# Minibinder variants against an ArnR1-like winged helix protein

The target was an ArnR1-like winged helix-turn-helix domain-containing protein from Methanobrevibacter, and the sequence used may represent a single domain of it.

Target sequence: MDKETIDAISYVQMSKYRMKVLIDLKEGLKIPSIIAESTGIRINHVSRTLKELKEKQLIIVLNPEKTQGRLYQITDLGKEVLKYIK

Starting design, a 93-residue minibinder: SRQIRILRRFVGTGERLVPRTRRLAESGRATERIMDSAQARFMGIFGTMNDWARTADAELAAALEEAAEALHEYWVQFLHTQFAWQEEVARRQ

A model of the two together, with the target as the first chain:
């Protein structure tokens, strides 16, 4: 297993919000309001968590030019991380 | 300040757990119970830090960030040991 994947596993496991949001996105691509609804996390915490996960390449934005209604999708790295968390 | 002292203790716990578990794994003396216990200790530390982060003032938030950086390094090292150990166990079955 490479260093990038182990680093990402650590990054996610250290944060309950990162773990919950990443797991939620395993089900398919979602907008932030649906993520907040399904996780029970407040929308402002979801938005911050999505930024953190995106910065680590665990998720991507499919329509980055929009300011609202951005679709978030788990990456292959994100899926690999989830294999070792659960 | 009590929380800051506890955070220093948490970092110290990670610092000690990493070489201990690595030594046991490399010498063939690690067991599932030993590795699960070390993992549970780390996960408990992260849980406490996450709980405190929700209401942290600026001083505690800075201390949490510093502790998280150090613990991230120790957790990465532990994970490397755990995965290598799990692969070795699977090979013998």

The site on the target was mostly helical, comprising I6, D7, I9, S10, Y11, Q13, M14, K16, Y17, M19 and Y84, plus the loop residues M1 and S15. The binder faced it with its second and third helices.

All structures and outcomes described here were computed predictions, with no binding measurements behind them. Each variant carried one binder mutation and was compared with the design it was made from, the best so far, called the incumbent.

## 1. F83I

F83, on binder helix 3, lay against the target's M1, I6, I9 and Y84. With isoleucine in its place, the variant scored far below the incumbent. No reliable arrangement of the complex was predicted, so there were no new contacts to read. The shorter, branched side chain probably could not span this hydrophobic patch as the ring had.

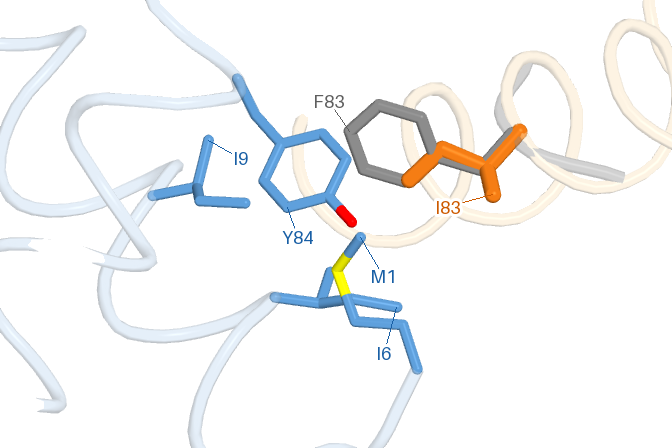
F83I overlaid on the incumbent's pose, with the old side chain gray, the new one orange, and target M1, I6, I9 and Y84 blue. Dashes in these pictures mark polar contacts in a single prediction; a bond that most other predictions lack is treated as absent in the text.

## 2. F83V

The same ring, with its contacts to target M1, I6, I9 and Y84, was exchanged for valine. This variant also scored far below the incumbent, and its placement on the target was uncertain. Valine is nonpolar but smaller still, which suggested that hydrophobic character without reach was insufficient.

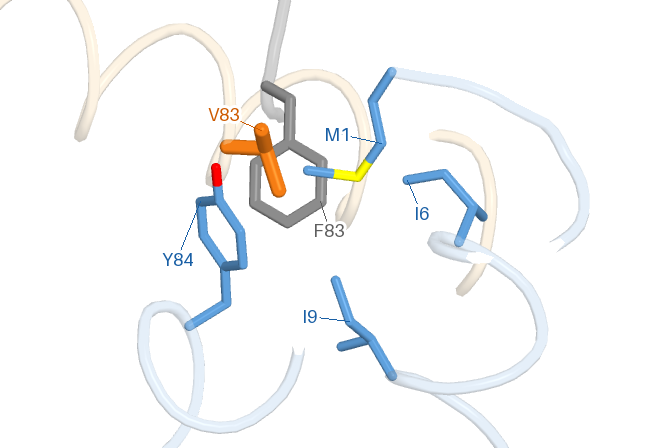
F83V beside target M1, I6, I9 and Y84.

## 3. F46P

Proline replaced F46, a helix 2 residue that rested on the target's M14. The result was a score far below the incumbent's, with no dependable model of the complex. Proline both removes the ring and tends to break helices, and either effect could have been responsible.

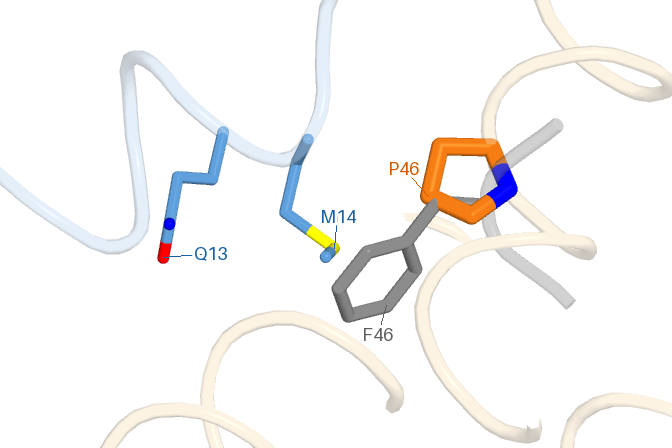
F46P with target Q13 and M14.

## 4. H72N

Binder H72, on helix 3, hydrogen-bonded to target D7 and S10 and pressed against D7 and M14. Mutation to asparagine put the variant far below the incumbent. The binder could not be placed with confidence. Although asparagine can form hydrogen bonds, it may have been too short to reach these partners, and it offered no ring for packing.

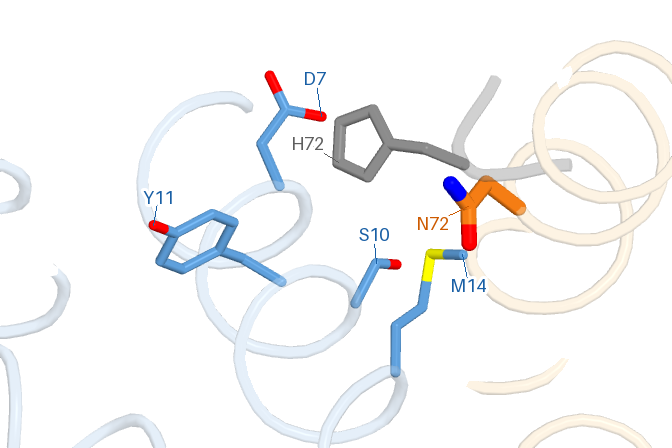
H72N among target D7, S10, Y11 and M14.

## 5. M43N

M43 on binder helix 2, which only grazed target Q13, became asparagine. The variant scored far below the incumbent and had no well-defined binding mode. So slight a contact did not explain the drop; methionine may have supported the binder's own fold, whereas asparagine is polar and a poor helix former.

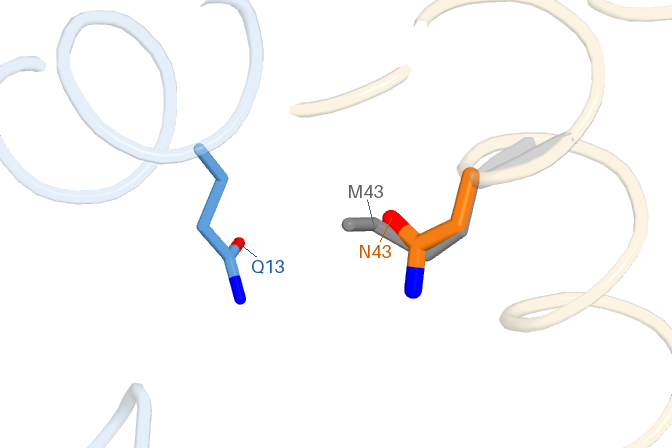
M43N overlaid on the incumbent's pose, near target Q13.

## 6. L79F

Phenylalanine was substituted for L79, which sat on helix 3 against target I6, I9 and S10. The score fell far below the incumbent's, and no trustworthy complex emerged. Leucine probably fitted a confined space between the helices, where a larger, rigid ring would have held them apart.

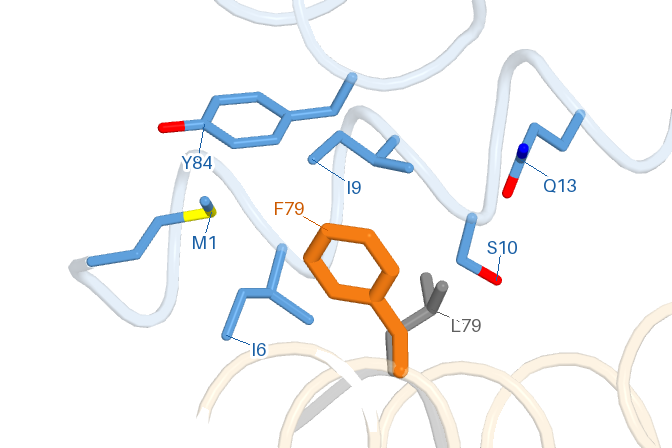
L79F overlaid on the incumbent's pose, with target M1, I6, I9, S10, Q13 and Y84.

## 7. R54E

R54 on binder helix 2 made only marginal contact with target Y17, and mutation to glutamate reversed its charge. This variant scored above the incumbent and replaced it. E54 formed a salt bridge with target K16 and packed against it, and binder N50 also gained packing on K16. The likely benefit was electrostatic: a positive charge near the lysine had given way to a complementary negative one.

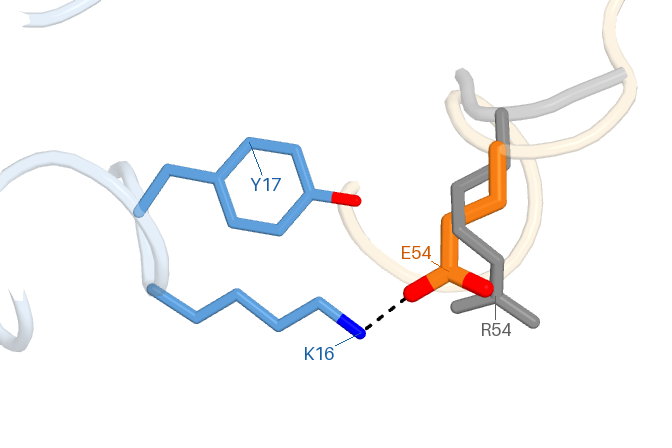
R54E with target K16 and Y17.

## 8. H80S

In the design now carrying E54, serine replaced H80, a helix 3 residue that leaned on target I6. Scoring above the incumbent, the variant was carried forward. S80 scarcely reached I6, and binder E54 lost its packing on target K16 while keeping the salt bridge. These losses did not account for the gain, though a small side chain may have relieved crowding beside I6.

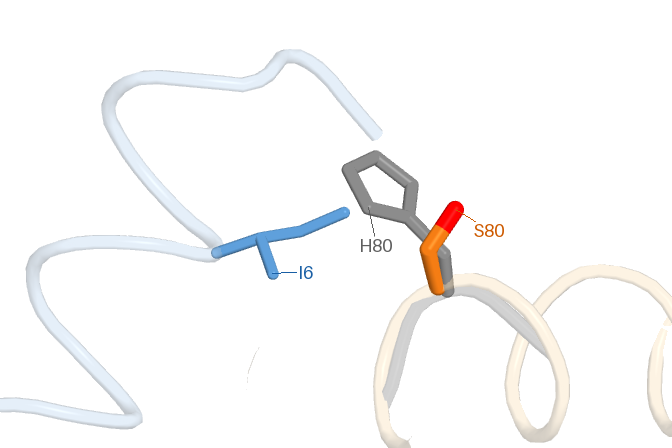
H80S next to target I6.

## 9. W75T

With E54 and S80 in place, binder W75 on helix 3 covered target S10 and hydrogen-bonded to Q13. A threonine there scored far below the incumbent. The prediction left the binder's position unresolved. Threonine was probably too short to reach across the interface, and its branching near the backbone suits helices poorly.

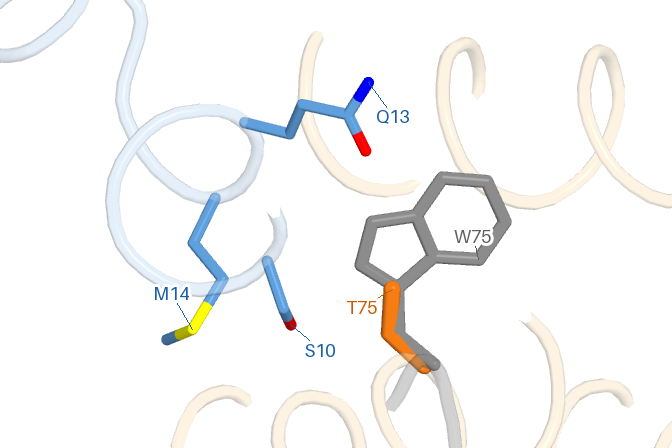
W75T facing target S10, Q13 and M14.

## 10. W75Q

The same tryptophan, partner to target S10 and Q13, was changed to glutamine. The variant scored about level with the incumbent and was not kept. Q75 packed against S10 and hydrogen-bonded to it, while target Q13 gained a hydrogen bond from binder Q39 and packing from binder M43. These contacts apparently compensated for the ring, suggesting that a polar side chain with enough reach could serve here.

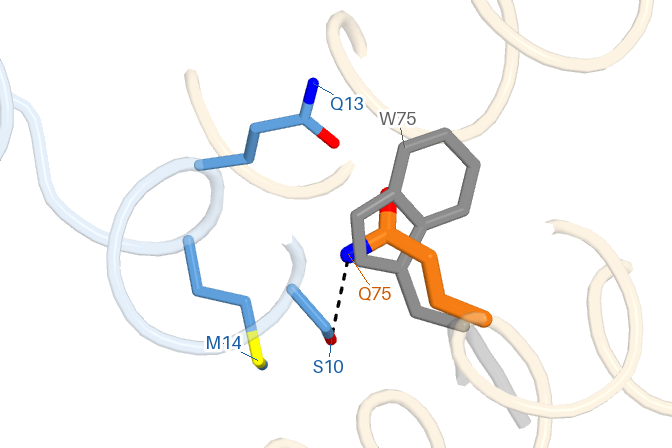
W75Q with target S10, Q13 and M14.

## 11. F46W

Binder F46, lying on target M14, was enlarged to tryptophan. That left the variant far below the incumbent, without a credible bound arrangement. Keeping an aromatic side chain was not enough, perhaps because the double ring did not fit the space beside the methionine.

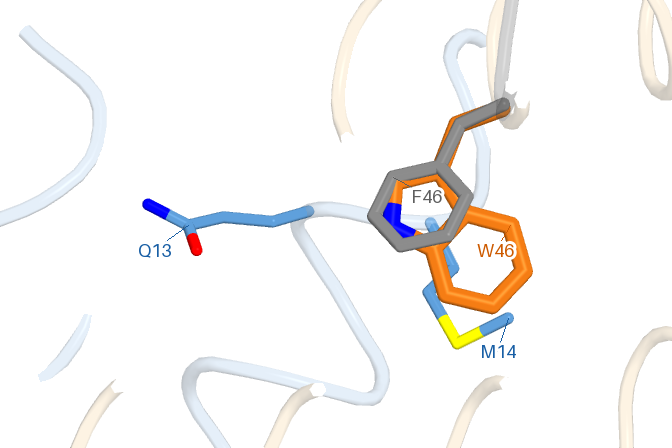
F46W overlaid on the incumbent's pose, beside target Q13 and M14.

## 12. N50Y

N50 on binder helix 2 hydrogen-bonded to the target backbone at M14 and K16 and also packed against K16. Its tyrosine variant scored far below the incumbent. Y50 contacted target K16 and Y17, but the backbone hydrogen bonds were gone, and binder H72 no longer packed on target D7. Added surface contact seemed a poor trade for a compact amide able to both donate and accept hydrogen bonds at the backbone.

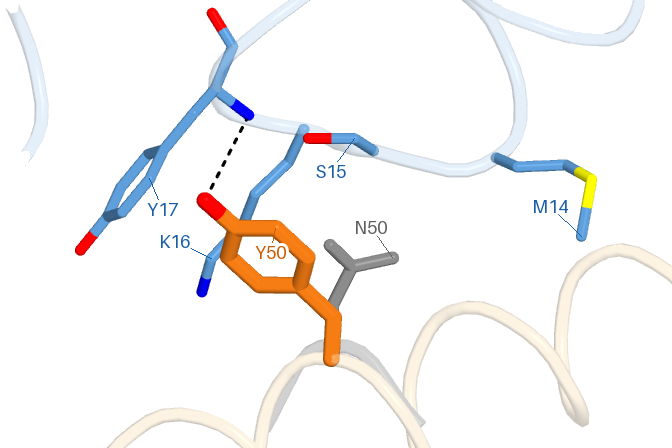
N50Y alongside target M14, S15, K16 and Y17.

## 13. E69P

Proline was introduced at E69, a helix 3 position with no persistent target contact. The score was roughly unchanged, and the incumbent stayed. P69 likewise made no lasting contact, although binder H72 gained a backbone hydrogen bond to target S10. Proline often disrupts helices, and the contacts did not show why it was tolerated here.

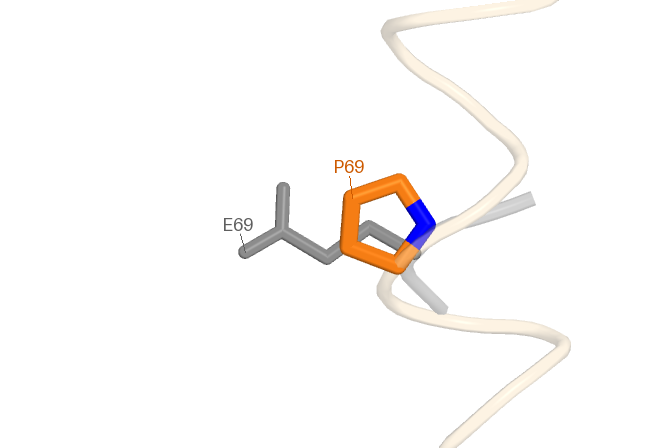
E69P, with no target residue close enough to be drawn.

## 14. A68I

A68 on binder helix 3, which just brushed target M14, was mutated to isoleucine. The variant came in far below the incumbent. I68 did pack against M14, so the contacts alone gave no explanation. The extra bulk may have crowded a methionine already served by binder F46 and H72, or disturbed the packing of the binder's own helices.

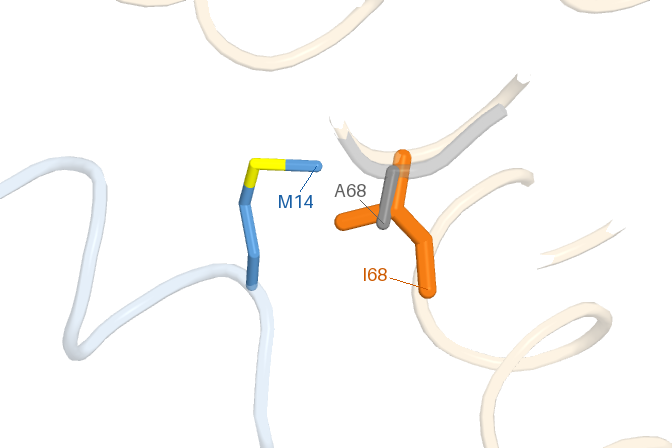
A68I near target M14.

## 15. F83S

Serine took the place of binder F83 against target M1, I6, I9 and Y84. This mutation scored far below the incumbent. S83 retained only a glancing contact with M1, leaving the patch without its partner. Together with the isoleucine and valine variants, this pointed to a need for a large hydrophobic side chain.

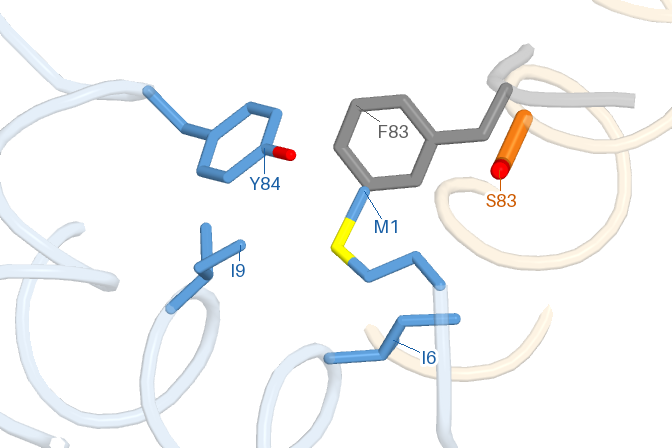
F83S with target M1, I6, I9 and Y84.

## 16. F46L

The binder's F46 ring on target M14 was swapped for leucine, and the variant scored far below the incumbent. L46 still touched M14, binder W75 gained contact with it, and binder H72 added a backbone hydrogen bond to target S10. However, binder N50 lost its bond to the M14 backbone, while binder L79 and F83 lost packing on target S10 and I9, respectively. The altered shape probably shifted how the whole binder sat.

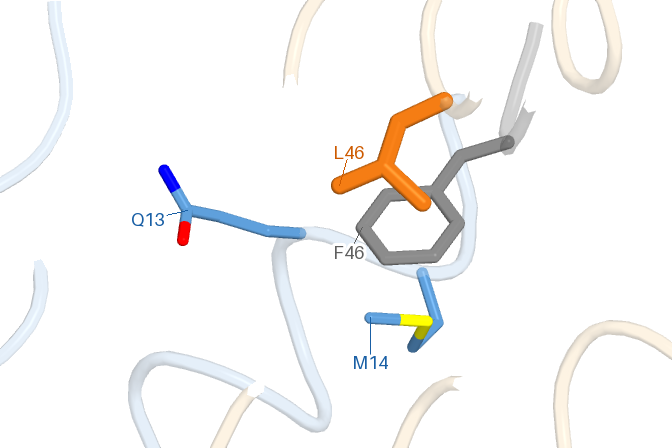
F46L beside target Q13 and M14.

## 17. W75H

Histidine replaced binder W75, which lay on target S10 and hydrogen-bonded to Q13. The variant scored above the incumbent and took its place. H75 hydrogen-bonded to S10 and packed against both S10 and Q13. As in the glutamine variant, binder Q39 bonded to Q13 and binder M43 packed against it. Binder E54 also gained a hydrogen bond to target Y17, whereas binder H72 lost its S10 hydrogen bond and its packing on target D7.

Histidine plausibly combined glutamine's polar bonding with some of tryptophan's flat packing surface, reaching farther than threonine while leaving room for helix 2 to engage Q13.

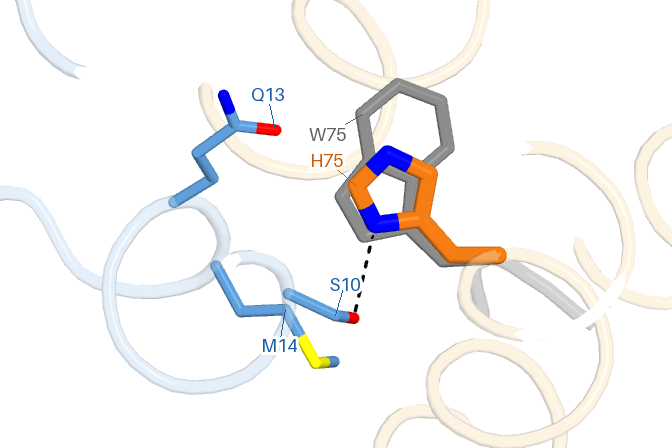
W75H facing target S10, Q13 and M14.

## 18. F46I

In the design carrying E54, H75 and S80, binder F46 still rested on target M14 and was mutated to isoleucine. The variant scored below the incumbent and was set aside. I46 kept contact with M14. Binder H72 regained packing on target D7 and its hydrogen bond to S10 but lost its bond to the D7 backbone, and binder E87 bonded to the backbone of target M1. As with leucine, these distant changes suggested that an aliphatic side chain seated the binder less well than phenylalanine.

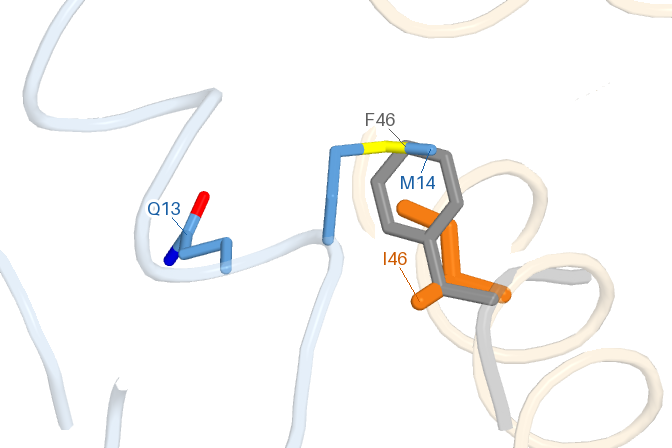
F46I with target Q13 and M14.

## The resulting design

The best design overall was variant 17, which combined R54E, H80S and W75H. It scored far above the starting design, and its interface was predicted with confidence.

Final sequence: SRQIRILRRFVGTGERLVPRTRRLAESGRATERIMDSAQARFMGIFGTMNDWAETADAELAAALEEAAEALHEYHVQFLSTQFAWQEEVARRQ

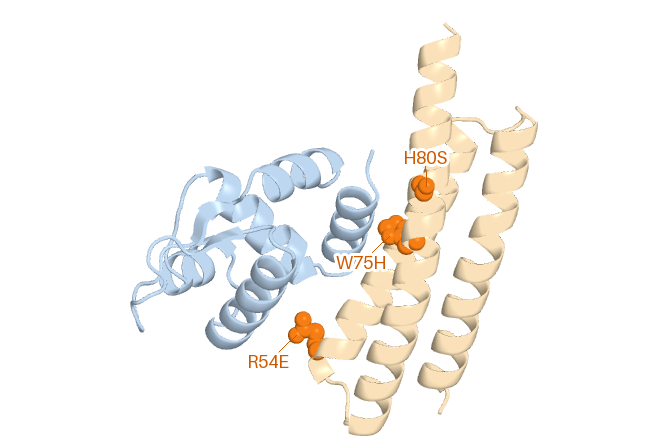
The whole final complex, with the target pale blue, the binder pale orange, and the side chains that differ from the start as orange spheres.

## What this target wants from a binder

The predictions favored closely fitted hydrophobic side chains at three binder positions: phenylalanine at 83 for target M1, I6, I9 and Y84, leucine at 79 for I6, I9 and S10, and phenylalanine at 46 for M14. Shape appeared to matter as much as hydrophobicity, since even nonpolar replacements scored lower at all three.

Around these, the predictions favored specific polar partners on the binder: asparagine at 50 for the target backbone at M14 and K16, histidine at 72 for target D7, histidine at 75 for target S10 and Q13, and glutamate at 54 for target K16 and Y17. Binder Q39 and M43 completed the contacts around target Q13, and serine was preferred to histidine at binder position 80.

For predicted binding, the binder changes to avoid were smaller side chains at 83, extra bulk at 46, 50, 68 or 79, proline or aliphatic residues at 46, asparagine at 43 or 72, threonine at 75, and a return to arginine at 54 beside the target's K16.